# Side-chain replacements in a minibinder against a cellobiose-specific IIB component

The target is the cellobiose-specific IIB component of the PTS system from Clostridiaceae.

Target sequence: MVNILLVCNAGMSTSILVEKMKKAAAEKGIEAKIWALSSVEAKKTKEEVDVVLVAPQLKFAAKDIQNSFKDKPLGVIDMRIYGTIDGVGALEQAVNLIK

Starting binder sequence: GPITVDAILYKNGEINLYIELFQEKKGGPVTVYVMEVDKKLKVPKAKRPEDGLATIKFKTQKEALKYLKKYFPKAYKQIMKQGKKKLLKEILNQ

The predicted pose of the binder on its target:
């Protein structure tokens, strides 16, 4: 079970991206919990997190977000992946961060 | 709660721009983000900190929508279609 947190603005594109990432995980046989929170919610969460993906709109806040998830891999979602709502690409970013 | 609506614009069959309108709190400031794939587009009135995303802040939804209608009319059309009920209700519910 891999716990993948997206930190983003909670819009329709975010919900679609999460669903596409879930579909990609199922097709690849990866057991994953995938969800999204705002930066404020992410700093307060007590949920178990293995990897953090930060939406490109929040790139400037990535260091502050990292402080809430010390010793956890964190990456900024590629602008093209986020803007095209590429669930496979976003999942691959998360998996690659875990090694 | 927070409102996010967005648009994807194509050029020559490929994705060229992603545009997002975000408001964290009702009645609060509104941010427009422009993500240009080619990074050649000049985004009017935008700030680009640290090779970052083009960002424009407005005091109101009305001002943000006026900006999008003027400078990014195709994005405005998509955003109005997606957020028509939410954005119009907030503008009208003063």
């Amino acid at each position: 079970m891999v716990n993948i947190l997206l930190v983003c603005n909670a819009g329709m594109s975010t919900s679609i991206l999460v669903e596409k990432m879930k579909k990609a995980a199922a097709e690849k046989g990866i057991e994953a919990k995938i969800w999204a929170l705002s930066s404020v919610e992410a700093k307060k969460t007590k949920e178990e997190v293995d990897v953090v993906l930060v939406a490109p709109q929040l790139k400037f806040a990535a260091k502050d977000i990292q402080n809430s998830f010390k010793d956890k891999p964190l990456g900024v979602i590629d602008m093209r992946i986020y803007g095209t709502i590429d669930g496979v690409g976003a999942l691959e970013q998360a998996v690659n961060l875990i090694k | 709660g927070p409102i996010t609506v967005d648009a994807i614009l194509y050029k020559n069959g490929e994705i060229n721009l992603y545009i997002e309108l975000f408001q964290e709190k009702k009645g609060g400031p509104v941010t427009v983000y422009v993500m240009e794939v080619d990074k050649k587009l000049k985004v009017p009135k935008a700030k680009r900190p640290e090779d970052g995303l083009a960002t424009i802040k407005f005091k109101t939804q009305k001002e943000a929508l006026k900006y999008l209608k003027k400078y990014f009319p195709k994005a405005y059309k998509q955003i109005m279609k997606q957020g028509k009920k939410k954005l119009l209700k907030e503008i009208l519910n003063q």

Every structure and binding effect described here is computed, not measured.

## F22L

What happens when F22L puts leucine on the binder's second strand? The result is a predicted loss, so the starting design remains the parent, the best design so far and the basis of the next variant. Binder Phe22 rests against target Asn9. The flat ring may suit that spot better than a branched chain, but the variant cannot be placed reliably on the target, so its contacts are unknown.

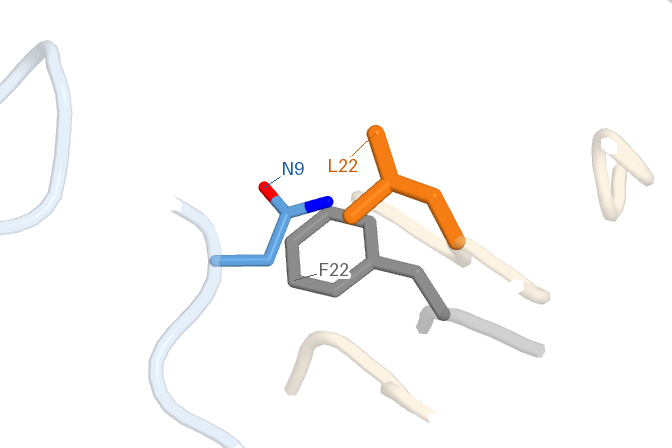
F22L near target Asn9, with the variant laid onto the parent's pose; the old side chain is gray, the new one orange and target residues blue. Dashes in these pictures mark polar contacts in a single prediction; a bond that most other predictions lack is treated as absent in the text.

## F22L and L53W

How does F22L fare together with the loop replacement L53W? This pair also gives a predicted loss, and neither is kept. In the parent, binder Leu53 lies against target Gln57 while Phe22 meets target Asn9. The variant's binding arrangement is again uncertain, and since F22L is unfavorable alone, we cannot assign blame to the tryptophan.

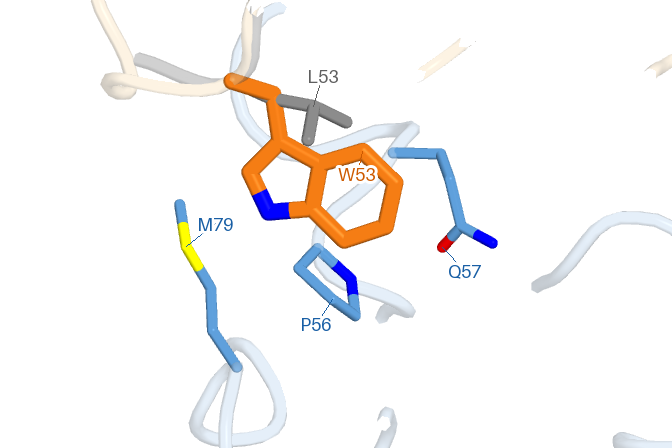
L53W with target Pro56, Gln57 and Met79, the variant laid onto the parent's pose.

## Y18H

What does Y18H do on the second strand? It brings a large predicted gain, and this variant becomes the parent. Binder Tyr18 packs against target Tyr82 and Gly83. Histidine keeps both contacts, reaches target Ile85, and forms hydrogen bonds to target Ser13 and the Gly83 backbone. Its smaller ring, with nitrogens that can donate or accept hydrogen bonds, probably matches these polar groups better. Elsewhere, binder Val37 picks up target Thr84, and binder Leu53 picks up target Pro56.

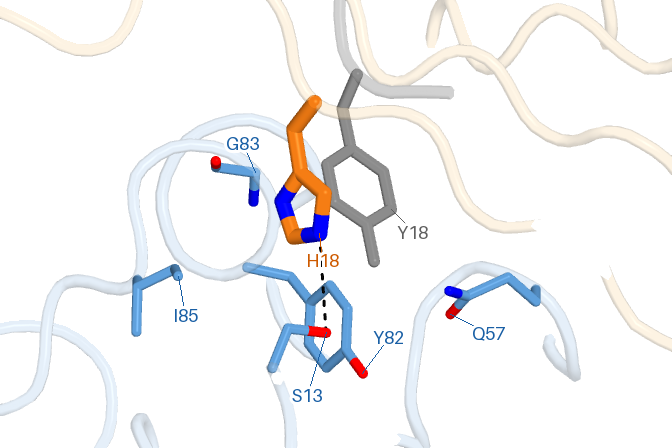
Y18H among target Ser13, Gln57, Tyr82, Gly83 and Ile85.

## E36V

What follows when E36V trades a loop's acidic side chain for a hydrophobic one? Predicted binding is essentially unchanged, and the parent stays. Binder Glu36 only grazes target Met79 and Arg80, and valine finds no lasting partner, so there seems little at stake in this exchange. The backbone hydrogen bond from binder Val37 to target Arg80 disappears without evident cost.

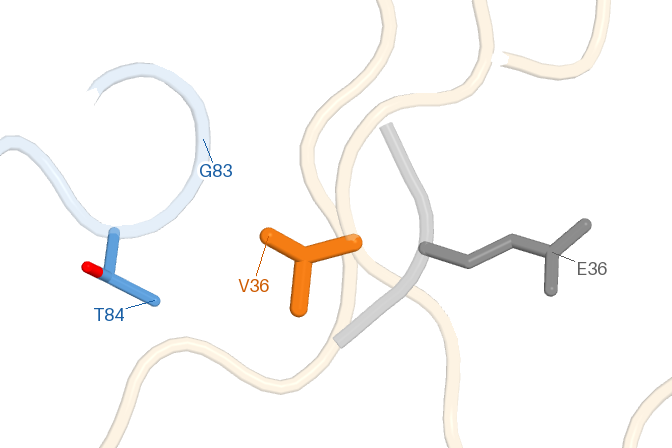
E36V with target Gly83 and Thr84.

## H18W

And if H18W places tryptophan on the second strand? A large predicted loss follows, and histidine stays. The parent's His18 hydrogen-bonds to target Ser13 and the Gly83 backbone while touching Tyr82 and Ile85. No dependable arrangement emerges for the variant. Tryptophan has a ring NH too, but its bulk plausibly prevents the same close approach.

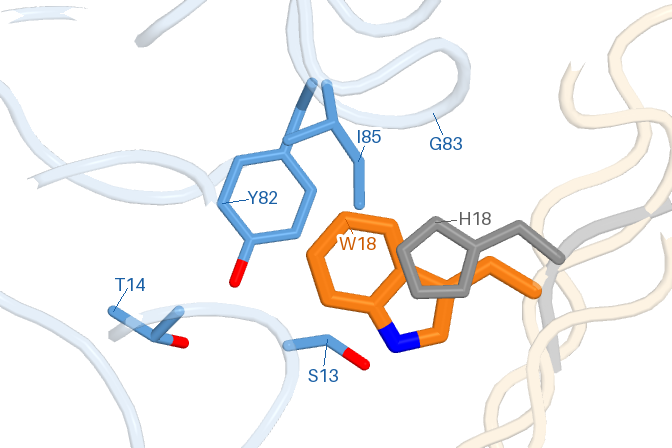
H18W with target Ser13, Thr14, Tyr82, Gly83 and Ile85.

## E20V and V37T

What comes of pairing E20V on the second strand with V37T in a loop? The predicted loss is large, and both are dropped. Binder Glu20 hydrogen-bonds to target Asn9 and Gln57, whereas valine has no polar tip and merely brushes Gln57 and Tyr82. Binder Thr37 holds neither of Val37's contacts with target Arg80 and Thr84.

The binder also shifts. A few new contacts form, but its Thr4 lets go of the target's Asn9 backbone and Gly11, and its Ile15 leaves target Thr84. Losing the glutamate's bonds is a plausible cause, though the replacements cannot be separated.

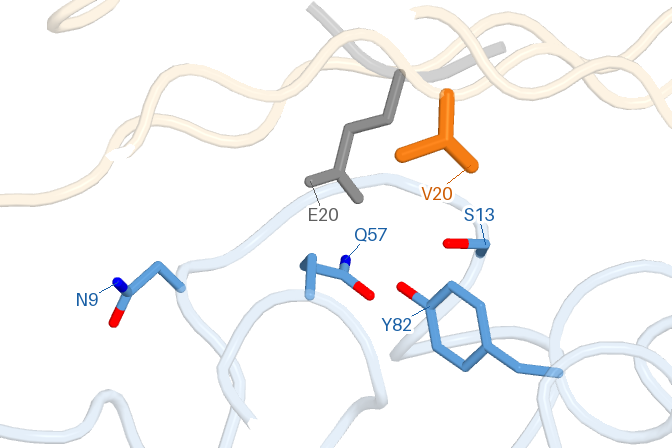
E20V with target Asn9, Ser13, Gln57 and Tyr82.

## E36S

How does a small polar residue serve in the loop, as in E36S? It yields a predicted gain and is carried forward. Binder Ser36 only skims target Met79, where glutamate skims Arg80 as well. Binder Val37 now packs against target Arg80, giving up its backbone bond there and its contact with Thr84. Binder Thr4 gains target Ala10, while binder Leu53 leaves target Gln57. Serine may let the loop settle differently than glutamate or valine does, since its own contacts do not explain the result.

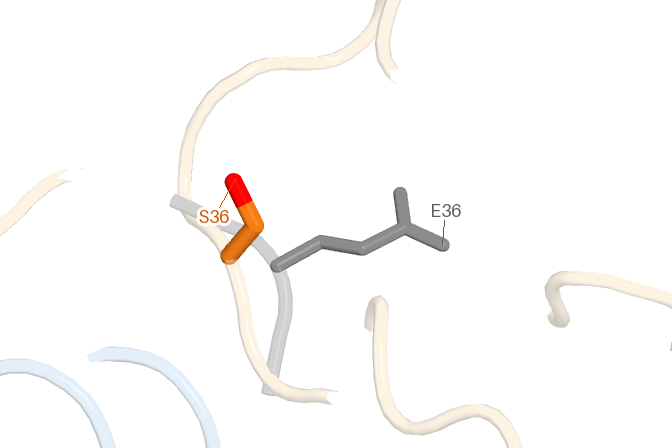
E36S, with no target residue near enough to be drawn.

## H18N and G83L

What is the effect of H18N combined with G83L in the binder's second helix? Together they produce a predicted gain, and both enter the parent. Binder Asn18 preserves the hydrogen bonds to target Ser13 and the backbone of target Gly83, while shedding histidine's packing against Tyr82 and Ile85. This suggests that the bonds matter more than the ring.

Binder Asp6 and Ile8 both gain packing against target Met12, although Asp6 loses its packing against Ser13. The binder's own position 83 has no persistent target contact before or after. Leucine generally favors a helix more than glycine does, so either replacement could contribute.

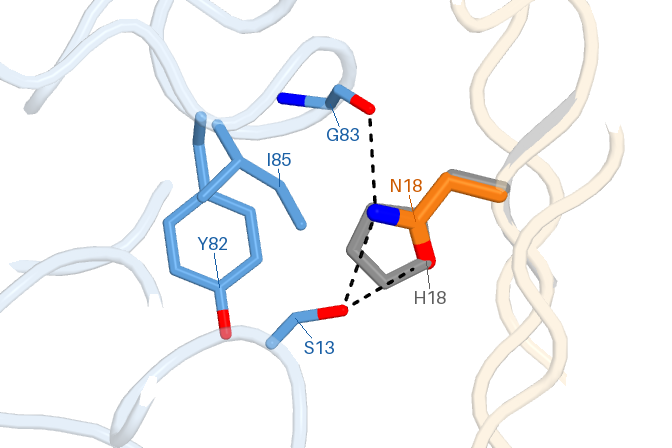
H18N with target Ser13, Tyr82, Gly83 and Ile85.

## D51W

What happens when D51W puts an aromatic side chain in a binder loop? The variant shows a predicted loss, so aspartate remains. Binder Asp51 forms a salt bridge with target Lys59. Tryptophan is uncharged and leans on target Arg80 instead, a contact that apparently does not repay the missing charge pair.

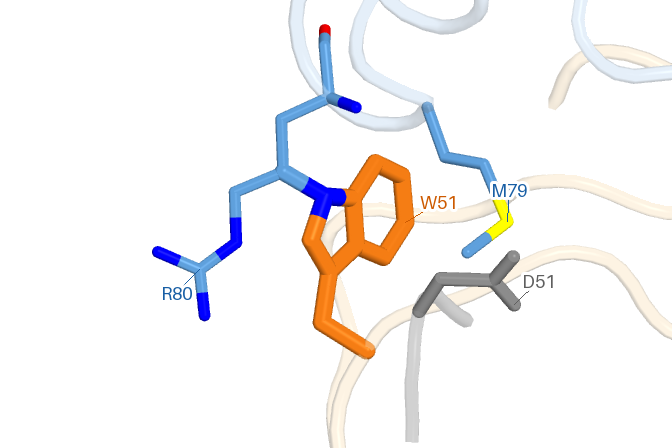
D51W with target Met79 and Arg80, the parent laid onto the variant's pose.

## N18L and S36V

How do two hydrophobic replacements, N18L and S36V, compare with the parent? They amount to a predicted loss and are set aside. Binder Leu18 is close to asparagine in size and touches target Ser13, Gly83 and Ile85, but it makes neither of the amide's hydrogen bonds. Binder Val36, like serine, hardly reaches target Met79. The binder also loses Val37's contact with target Arg80 and Asp51's salt bridge to target Lys59, so the cost may come from either site.

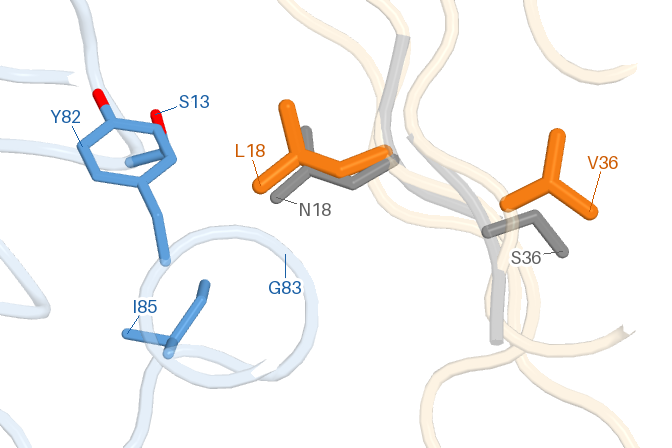
N18L and S36V with target Ser13, Tyr82, Gly83 and Ile85.

## I15E

What if I15E adds a charge to the second strand? A large loss is predicted, and the parent keeps isoleucine. Binder Ile15 covers target Thr84 and Ile85, whereas glutamate settles against nothing on the target. A carboxylate probably prefers water to this largely nonpolar patch. Target Gly83 also loses its backbone hydrogen bond with binder Asn18 and its contact with binder Met35.

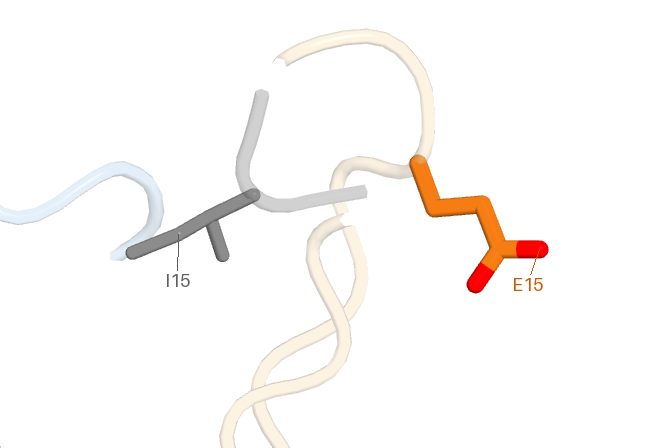
I15E, the parent laid onto the variant's pose, with no target residue near enough to be drawn.

## T4Y

On the first strand, what does T4Y change? It causes a large predicted loss and is not retained. Binder Thr4 fits along the target loop of Asn9, Ala10 and Gly11, and hydrogen-bonds to the Asn9 backbone. Tyrosine still touches Asn9 and Ala10 but loses Gly11 and the bond, while binder Val37 parts from target Arg80. The ring is probably too large to sit so close to the loop.

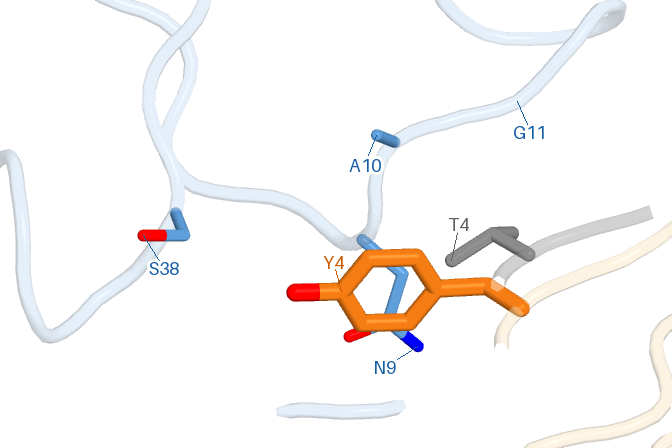
T4Y with target Asn9, Ala10, Gly11 and Ser38.

## I15F and S36Q

Where do I15F and S36Q lead when made together? They lead to a large predicted loss, leaving the parent as it is. Binder Phe15 touches target Gly83 and Thr84 in place of Thr84 and Ile85, and binder Gln36 stays at the fringe of target Met79. As with I15E, target Gly83 loses its bond with binder Asn18 and its contact with binder Met35. Binder Ile8 also leaves target Met12. The repeated pattern suggests that Ile15 helps seat the sheet, although S36Q may share responsibility.

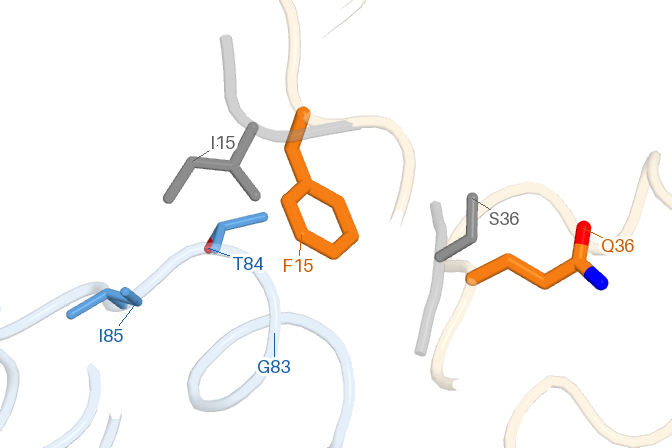
I15F and S36Q with target Gly83, Thr84 and Ile85.

## N18M and E20N

What do N18M and E20N, both on the second strand, do as a pair? The outcome is a large predicted loss, and neither goes forward. Binder Met18 touches target Ser13, Tyr82, Gly83 and Ile85 but lacks asparagine's hydrogen bonds. Binder Asn20, shorter than glutamate, keeps the bond to target Gln57 and loses the one to Asn9. Binder Thr4 and Val37 also lose target Gly11 and Arg80, respectively. Broader packing seems a poor substitute for these bonds, though each replacement's share is unknown.

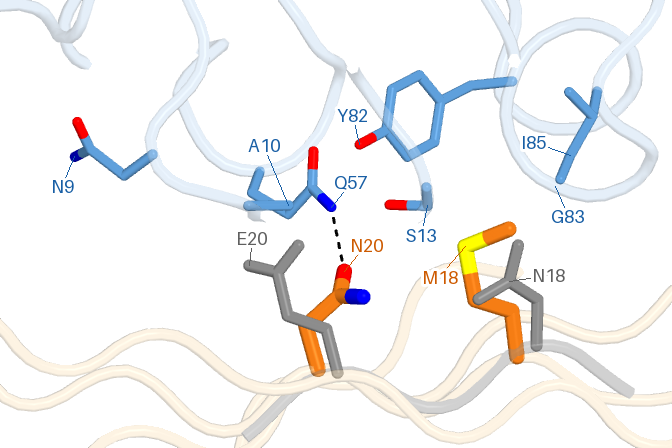
N18M and E20N with target Asn9, Ala10, Ser13, Gln57, Tyr82, Gly83 and Ile85.

## T4V

What happens when T4V exchanges a hydroxyl for a methyl group? The prediction is about level with the parent, which keeps threonine. Binder Val4 still lies against target Asn9 and Gly11, without the Ala10 contact or the bond to the Asn9 backbone. Valine and tyrosine both forfeit that bond, yet only tyrosine is costly, so compact shape appears to matter more here than the hydroxyl.

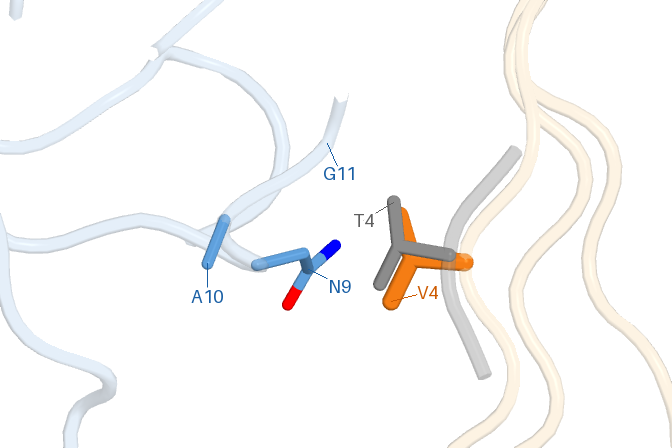
T4V with target Asn9, Ala10 and Gly11.

## L53Y

How does the binder respond to the loop replacement L53Y? It suffers a large predicted loss, and leucine stays. Binder Leu53 nestles against target Pro56 and Met79, both nonpolar. Tyrosine retains only Met79, and the nearby salt bridge between binder Asp51 and target Lys59 breaks. The longer, rigid side chain may displace the loop that carries both binder residues.

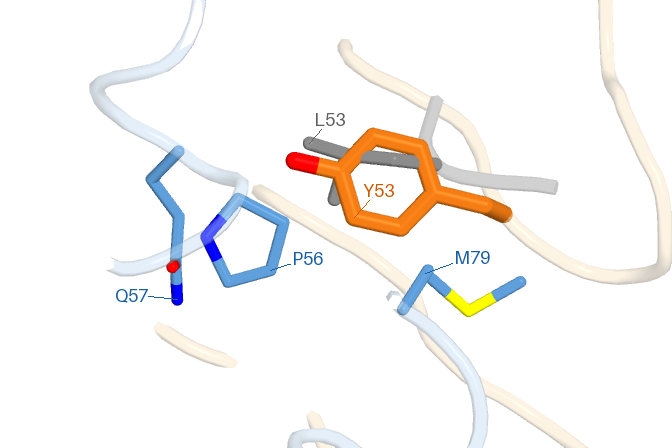
L53Y with target Pro56, Gln57 and Met79.

## The design with Y18N, E36S and G83L

The best design of the series carries Y18N, reached by way of histidine, along with E36S and G83L. It shows a large predicted gain over the start, and its interface is modelled with confidence.

Final binder sequence: GPITVDAILYKNGEINLNIELFQEKKGGPVTVYVMSVDKKLKVPKAKRPEDGLATIKFKTQKEALKYLKKYFPKAYKQIMKQLKKKLLKEILNQ

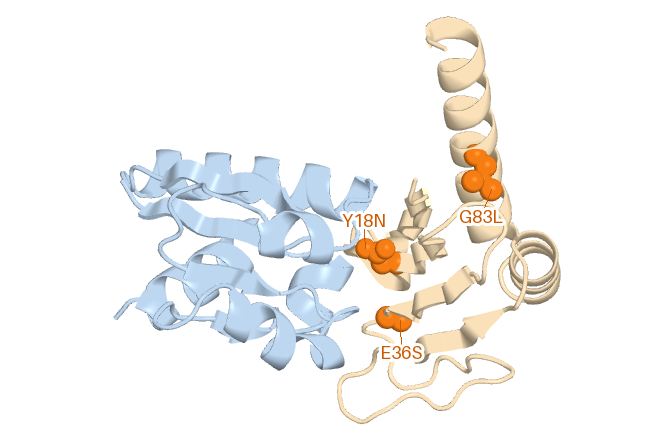
The whole final complex, with the target pale blue, the binder pale orange and the side chains that differ from the start as orange spheres.

What, then, does this target want from a binder? The predictions favor a sheet that presents well-placed polar groups. Binder position 18 does best with asparagine or histidine, bonding to target Ser13 and the Gly83 backbone. Position 20 favors glutamate, which reaches both target Asn9 and Gln57. Binder Asp51 adds a salt bridge to target Lys59.

Around these, the predictions favor closely fitted packing: threonine or valine at binder position 4 against the target's Asn9 to Gly11 loop, Ile15 on target Thr84 and Ile85, Phe22 on target Asn9, and Leu53 on target Pro56 and Met79. Serine is preferred at binder position 36, probably indirectly. Binder Asp6, Ile8, Tyr33 and Met35 also line the interface, but no variant tests them.

The changes to avoid, according to the predictions, are bulky aromatics at binder positions 4, 18, 51 and 53, glutamate at 15 and leucine at 22. Paired replacements also argue, less directly, against nonpolar side chains at 18, shorter ones at 20 and phenylalanine at 15.